User: The target is IscR, an iron-sulfur cluster assembly transcription regulator from Bacillota: MKLSTKGRYGLMAMHRLSINYGKGPISISEIAKEENLSEAYLEQLFTLLKKSDLVKSSRGAKGGYQLKKAPNEIKIGEILNSLEGNISISCKNLNSSDCRGYNACEGSSCATKNILDTLQEKLDGVLDSLTLADME

The starting binder is an antibody Fv: VH: QVQLQESGPGLVKPSQTLSLTCTVSGYSITSSGKWNWIRQHPGKGLEWIGYIRSDGSTNYNPSLKSRVTISRDTSKNQFSLKLSSVTAADTAVYYCARMDGSSDYWGQGTLVTVSS VL: DVVMTQSPLSLPVTLGQPASISCRSSQSLLDDDGDALLEWFQQRPGQSPRLLIYGASYRASGVPDRFSGSGSGTDFTLKISRVEAEDVGVYYCYQDLEVPYTFGQGTKLEIK

Where does it sit?

Expert: Numbering runs sequentially along each chain. The light chain faces a basic patch at target K50, K51 and R59. The heavy chain covers target S52 and D53, the helix and loop from E78 to N86, and residues around N93. Every complex here is a computed model, and every binding outcome is a prediction drawn from it.

User: The first trial is heavy D100A, where the backbone hydrogen-bonds to target S52. Does the variant retain less affinity than the starting design?

Expert: No, it is predicted to hold more, and it becomes the parent for what follows. Alanine packs against target S52. Removing a negative charge near target D53 may be what helps.

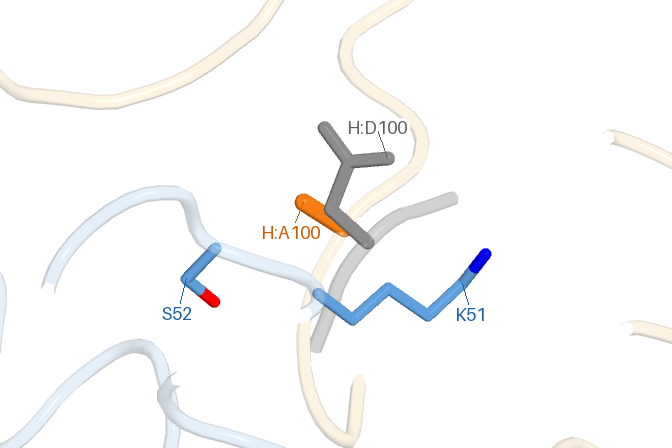
Heavy D100A beside target K51 and S52, with the old side chain gray, the new one orange and target residues blue. These views use one predicted model apiece and draw its polar contacts as dashes; the description keeps to bonds found in a majority of the models.

User: Light Y58 packs against target Q44. Statement: Y58I would impair recognition. True?

Expert: True, predicted recognition is impaired, so tyrosine stays. Isoleucine only grazes target Q44, probably lacking the ring's reach and broad face.

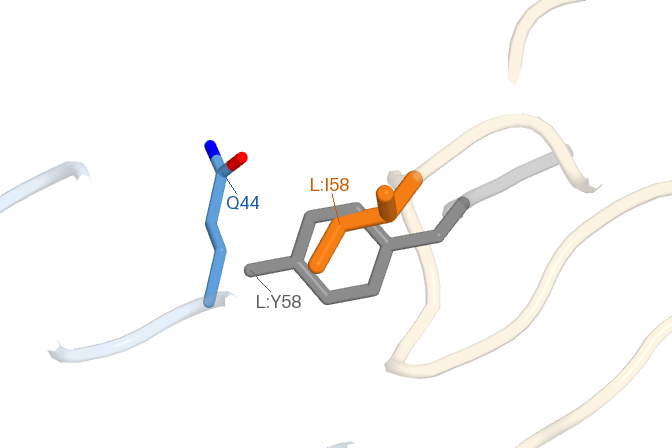
Light Y58I with target Q44.

User: Heavy S32 hydrogen-bonds to target D53, K69 and E78, the heavy G101 backbone bonds to target S52, and light E39 forms a salt bridge with target K51. Is heavy S32K and G101H with light E39K worth pursuing?

Expert: No, it is predicted to bind far worse, with no reliable placement on the target. Two small residues become bulky and a lysine now faces target K51. Any of these could be responsible.

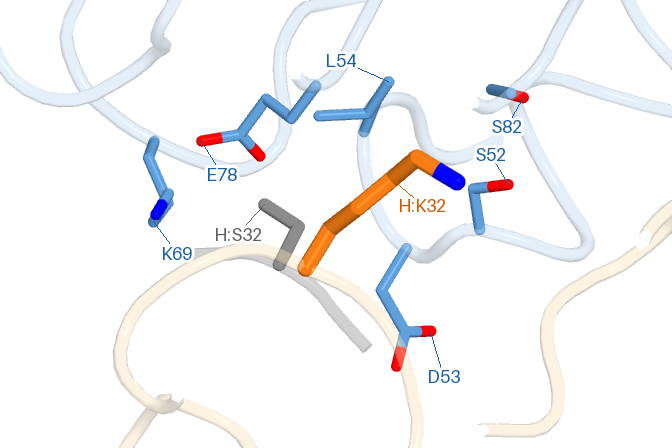
Heavy S32K laid onto the parent's pose, near target D53, K69 and E78.

User: Light D31 pairs with target K50, and light D32 contacts target R59. Does light D31T with D32E leave binding intact?

Expert: No, predicted binding falls sharply, and the model finds no convincing pose. Threonine cannot form the salt bridge, while glutamate keeps the charge but lengthens the side chain. Their effects can't be separated.

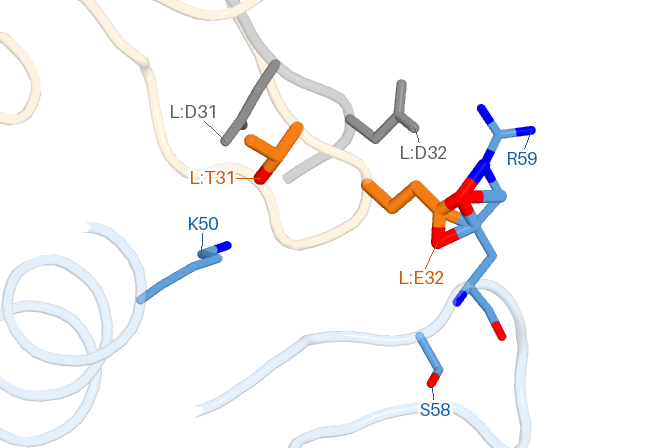
Light D31T and D32E with target K50 and R59.

User: Heavy Y27 rests against target E78 and N81. Heavy S102 touches target L48 and bonds to the backbone of target S82 and L83. Does heavy Y27H with S102N retain less affinity?

Expert: Yes, far less is predicted, and its position is uncertain. Histidine offers less packing surface, and asparagine may be too large for serine's niche.

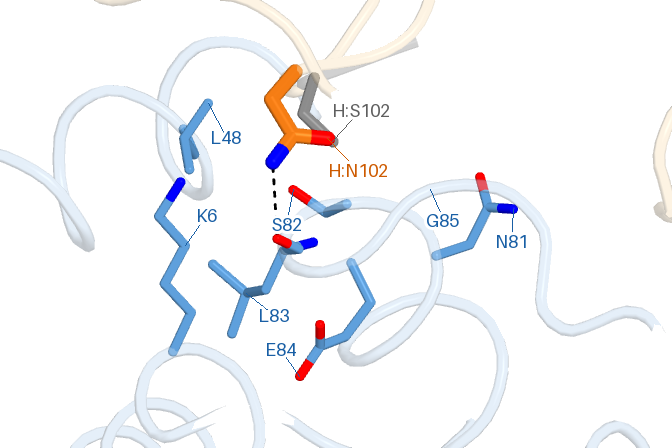
Heavy S102N among target L48, S82 and L83.

User: Besides heavy Y27 on target E78 and N81, heavy S28 grazes target D128 and light D32 contacts target R59. Statement: heavy Y27D and S28P with light D32S would impair recognition. True?

Expert: True, severely in the prediction, with no dependable pose. Aspartate beside target E78 could be repelled, proline constrains the loop, and serine removes a charge near target R59. No single cause is isolated.

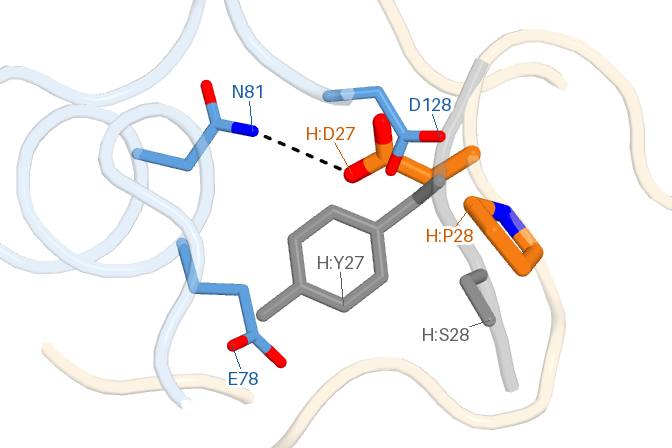
Heavy Y27D and S28P with target E78, N81 and D128.

User: Is light D31P with D32L worth pursuing? It replaces the acids facing target K50 and R59.

Expert: No, predicted binding is far worse and the complex doesn't settle, so the D100A parent stands. Neither replacement can pair with a positive charge, and proline may distort the loop.

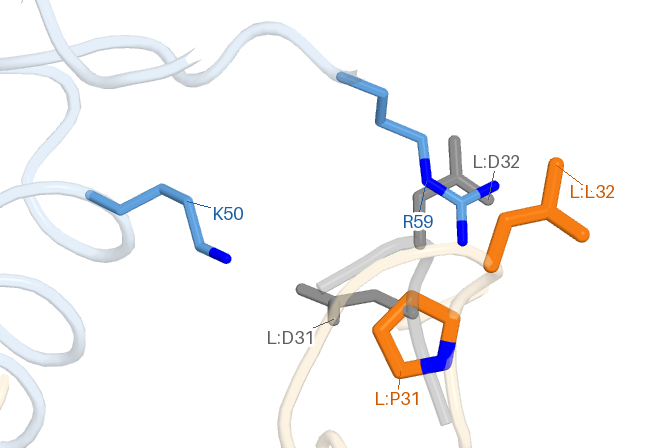
Light D31P and D32L laid onto the parent's pose, beside target K50 and R59.

User: Heavy S103 only brushes target G85. Does S103G leave binding intact?

Expert: Yes, and predicted binding improves, making this the parent. Glycine lies loosely near target N81, S82 and G85. Heavy Y105 gains packing on target G85 and light Y54 bonds to target Q44, but heavy S102 loses hydrogen bonds. The loop may settle differently, though the contacts don't clearly explain the gain.

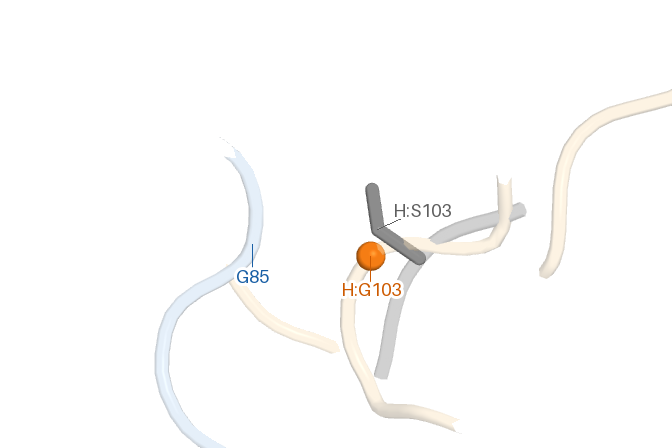
Heavy S103G with target G85.

User: Light E39 both packs against target K51 and forms a salt bridge with it. Does E39W retain less affinity?

Expert: Yes, less is predicted, so glutamate stays. Tryptophan keeps the packing without the salt bridge, suggesting that the charge matters.

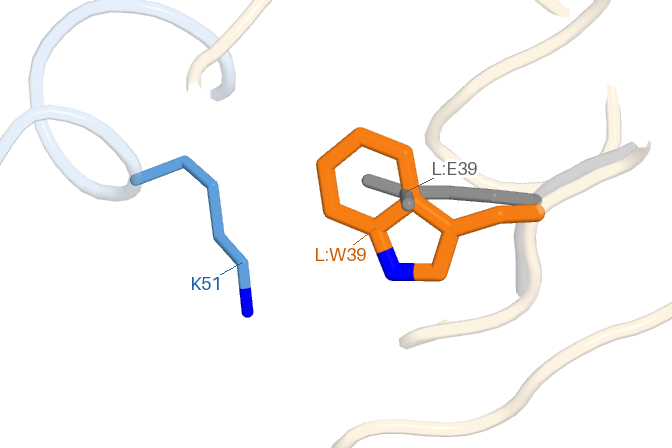
Light E39W with target K51.

User: Heavy A100 packs against target S52 and bonds to it through its backbone. Statement: A100E would impair recognition. True?

Expert: True, the model has recognition impaired, and alanine is kept. Glutamate touches target K51 but brings its charge close to target D53. Both acids fare worse than alanine here, which points to repulsion.

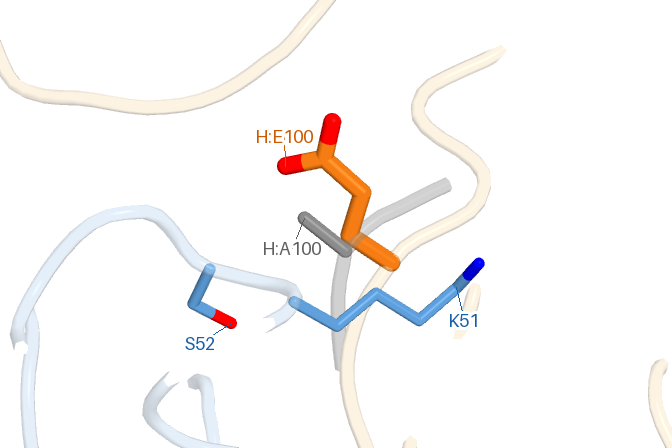
Heavy A100E with target K51 and S52.

User: Heavy Y27 lies on target E78 and N81, while light S61 bonds to the target L83 backbone and touches target E84. Is heavy Y27W with light S61A worth pursuing?

Expert: Yes, it is predicted to bind better, and both edits carry forward. Tryptophan covers the same two residues, plausibly with more surface. Alanine loses the hydrogen bond and scarcely reaches target E84. This trial alone can't divide the credit.

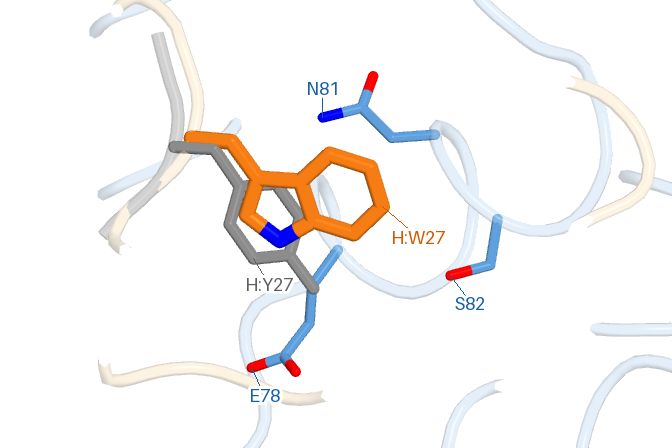
Heavy Y27W with target E78, N81 and S82.

User: Heavy T30 grazes target K69, heavy S31 contacts target K69 and E78, and heavy G33 bonds backbone to backbone with target S52. Do heavy T30N, S31R and G33D together leave binding intact?

Expert: No, predicted binding is badly impaired, with no trustworthy pose. Larger side chains may crowd this closely fitted loop, and the new aspartate could repel target D53.

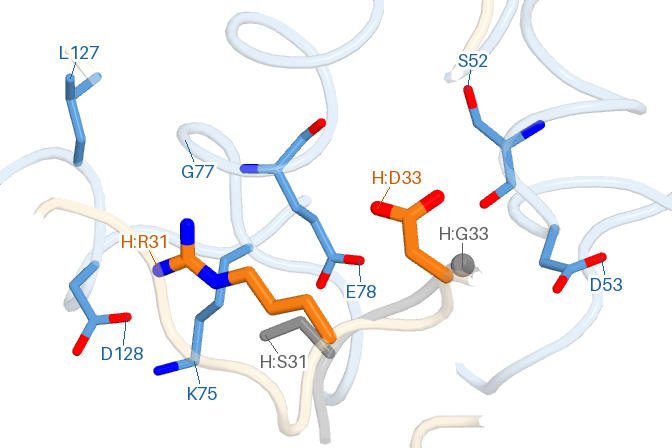
Heavy S31R and G33D laid onto the parent's pose, near target S52, D53 and E78.

User: Does heavy G33R alone, at that backbone contact with target S52, retain less affinity?

Expert: Yes, far less is predicted, again without a settled pose, so the parent is unchanged. Both variants that give this position a side chain fare badly despite opposite charges. That suggests a need for glycine's small size or flexibility.

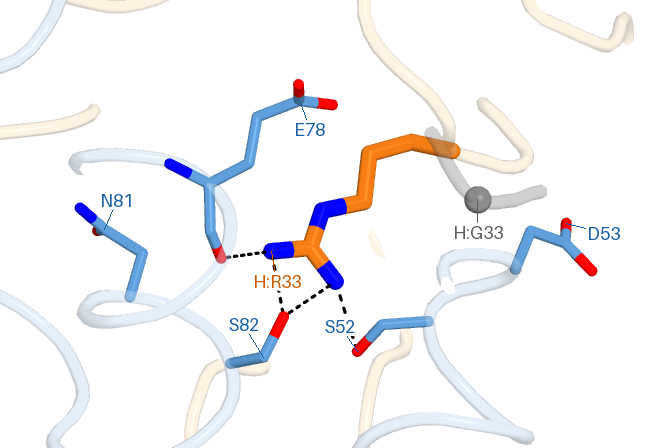
Heavy G33R with target S52, D53 and S82.

User: Heavy S54 has no stable contact, heavy G103 skims target N81, S82 and G85, and light Y54 packs on target T47 and L48. Statement: heavy S54D and G103S with light Y54T would impair recognition. True?

Expert: Not true; predicted recognition improves greatly, and this becomes the parent. Heavy D54 forms a salt bridge with target K69. The restored heavy S103 now bonds to the backbone of target N81, S82 and G85, while light T54 only grazes target L48 and K51. Since glycine was favored earlier, serine's value may depend on the surrounding edits. None of the three can claim the gain alone.

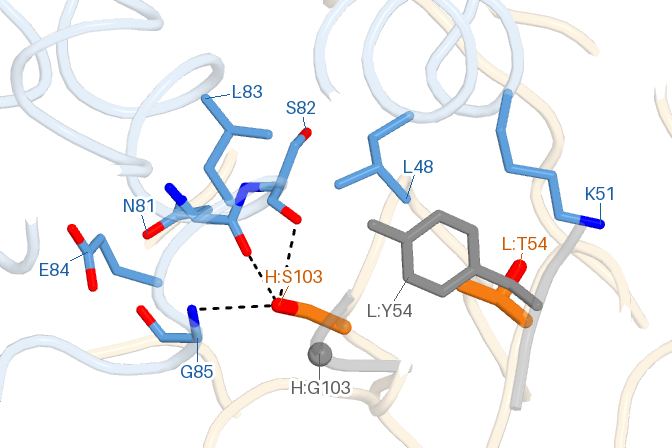
Heavy G103S and light Y54T with target L48, K51, N81, S82 and G85.

User: Light A61 now packs against target E84. Is returning to serine, A61S, worth pursuing?

Expert: Not for binding; the prediction is about unchanged, so alanine stays. Serine regains its bond to the target L83 backbone, while two heavy-chain hydrogen bonds disappear and another forms. This hints that heavy Y27W drove the earlier paired gain.

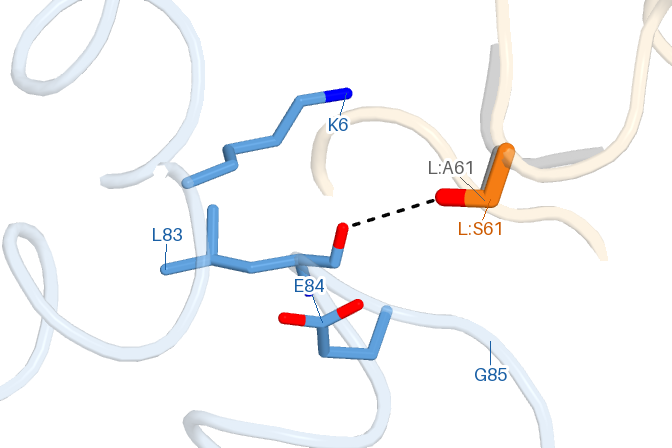
Light A61S with target L83 and E84.

User: Heavy Y105 packs along target N81, G85 and N86, bonding to the backbone at both asparagines. Does Y105Q leave binding intact?

Expert: No, it impairs predicted binding, and tyrosine is kept. Of those contacts, glutamine holds only the packing on target N86. New hydrogen bonds elsewhere apparently don't make up for the ring and its hydroxyl.

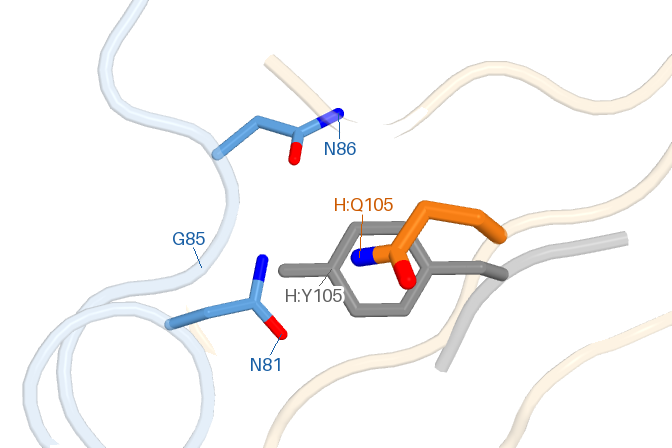
Heavy Y105Q with target N81, G85 and N86.

User: Heavy S32 hydrogen-bonds to target D53 and E78, and light D96 forms a salt bridge with target K51. Does heavy S32G with light D96N retain less affinity?

Expert: Yes, far less is predicted. Neither new residue keeps a stable contact, and heavy D54 also loses its salt bridge to target K69. The missing hydroxyl and the missing charge may both contribute.

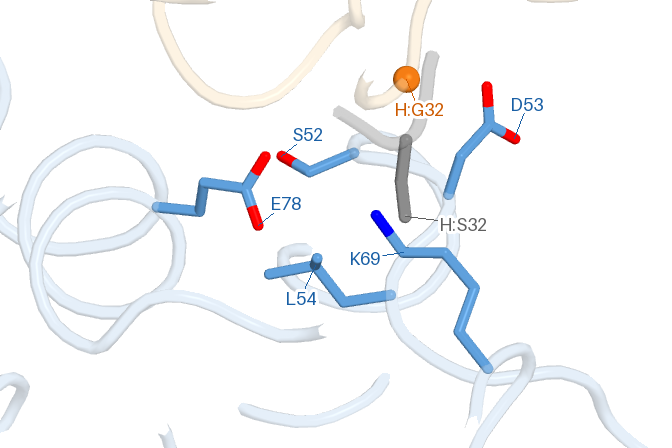
Heavy S32G with target D53, K69 and E78.

User: Which design comes out best?

Expert: The one carrying heavy Y27W, S54D and D100A with light Y54T and S61A, with heavy S103 back as it began. It is predicted to bind far better than the start, with a confidently modelled interface: VH: QVQLQESGPGLVKPSQTLSLTCTVSGWSITSSGKWNWIRQHPGKGLEWIGYIRDDGSTNYNPSLKSRVTISRDTSKNQFSLKLSSVTAADTAVYYCARMAGSSDYWGQGTLVTVSS VL: DVVMTQSPLSLPVTLGQPASISCRSSQSLLDDDGDALLEWFQQRPGQSPRLLITGASYRAAGVPDRFSGSGSGTDFTLKISRVEAEDVGVYYCYQDLEVPYTFGQGTKLEIK

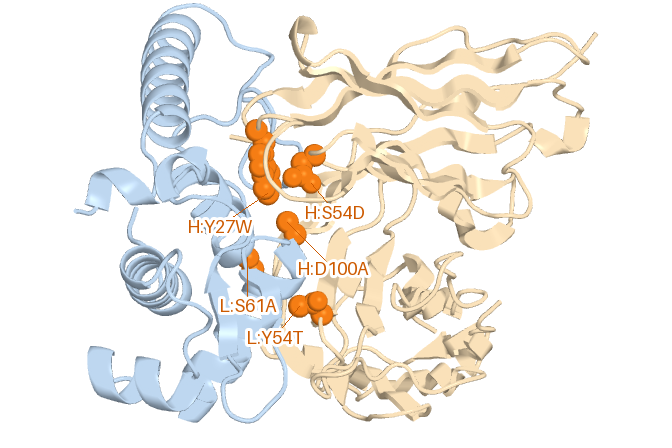
The whole final complex, target pale blue and binder pale orange, with side chains that differ from the start as orange spheres.

User: What does this target want from a binder?

Expert: The predictions favor acids facing its basic residues: light D31, D33 and D35 at target K50, light E39 and D96 at target K51, light D32 at target R59, and heavy D54 at target K69. Only light E39 is tested alone.

They also favor aromatics at heavy 27 against target E78 and N81, heavy 105 along target N81 to N86, and light 58 on target Q44. Small residues suit the close approaches: heavy S32 and G33 near target S52 and D53, heavy A100, and heavy S102 and S103 against the backbone around target S82. Heavy Q1 makes many contacts around target N93 but is untested, and light 61 accepts alanine or serine.

The predictions disfavor an acid at heavy 100, bulk at heavy 33, giving up the rings at heavy 105 or light 58, and stripping charge from the light chain's acidic cluster.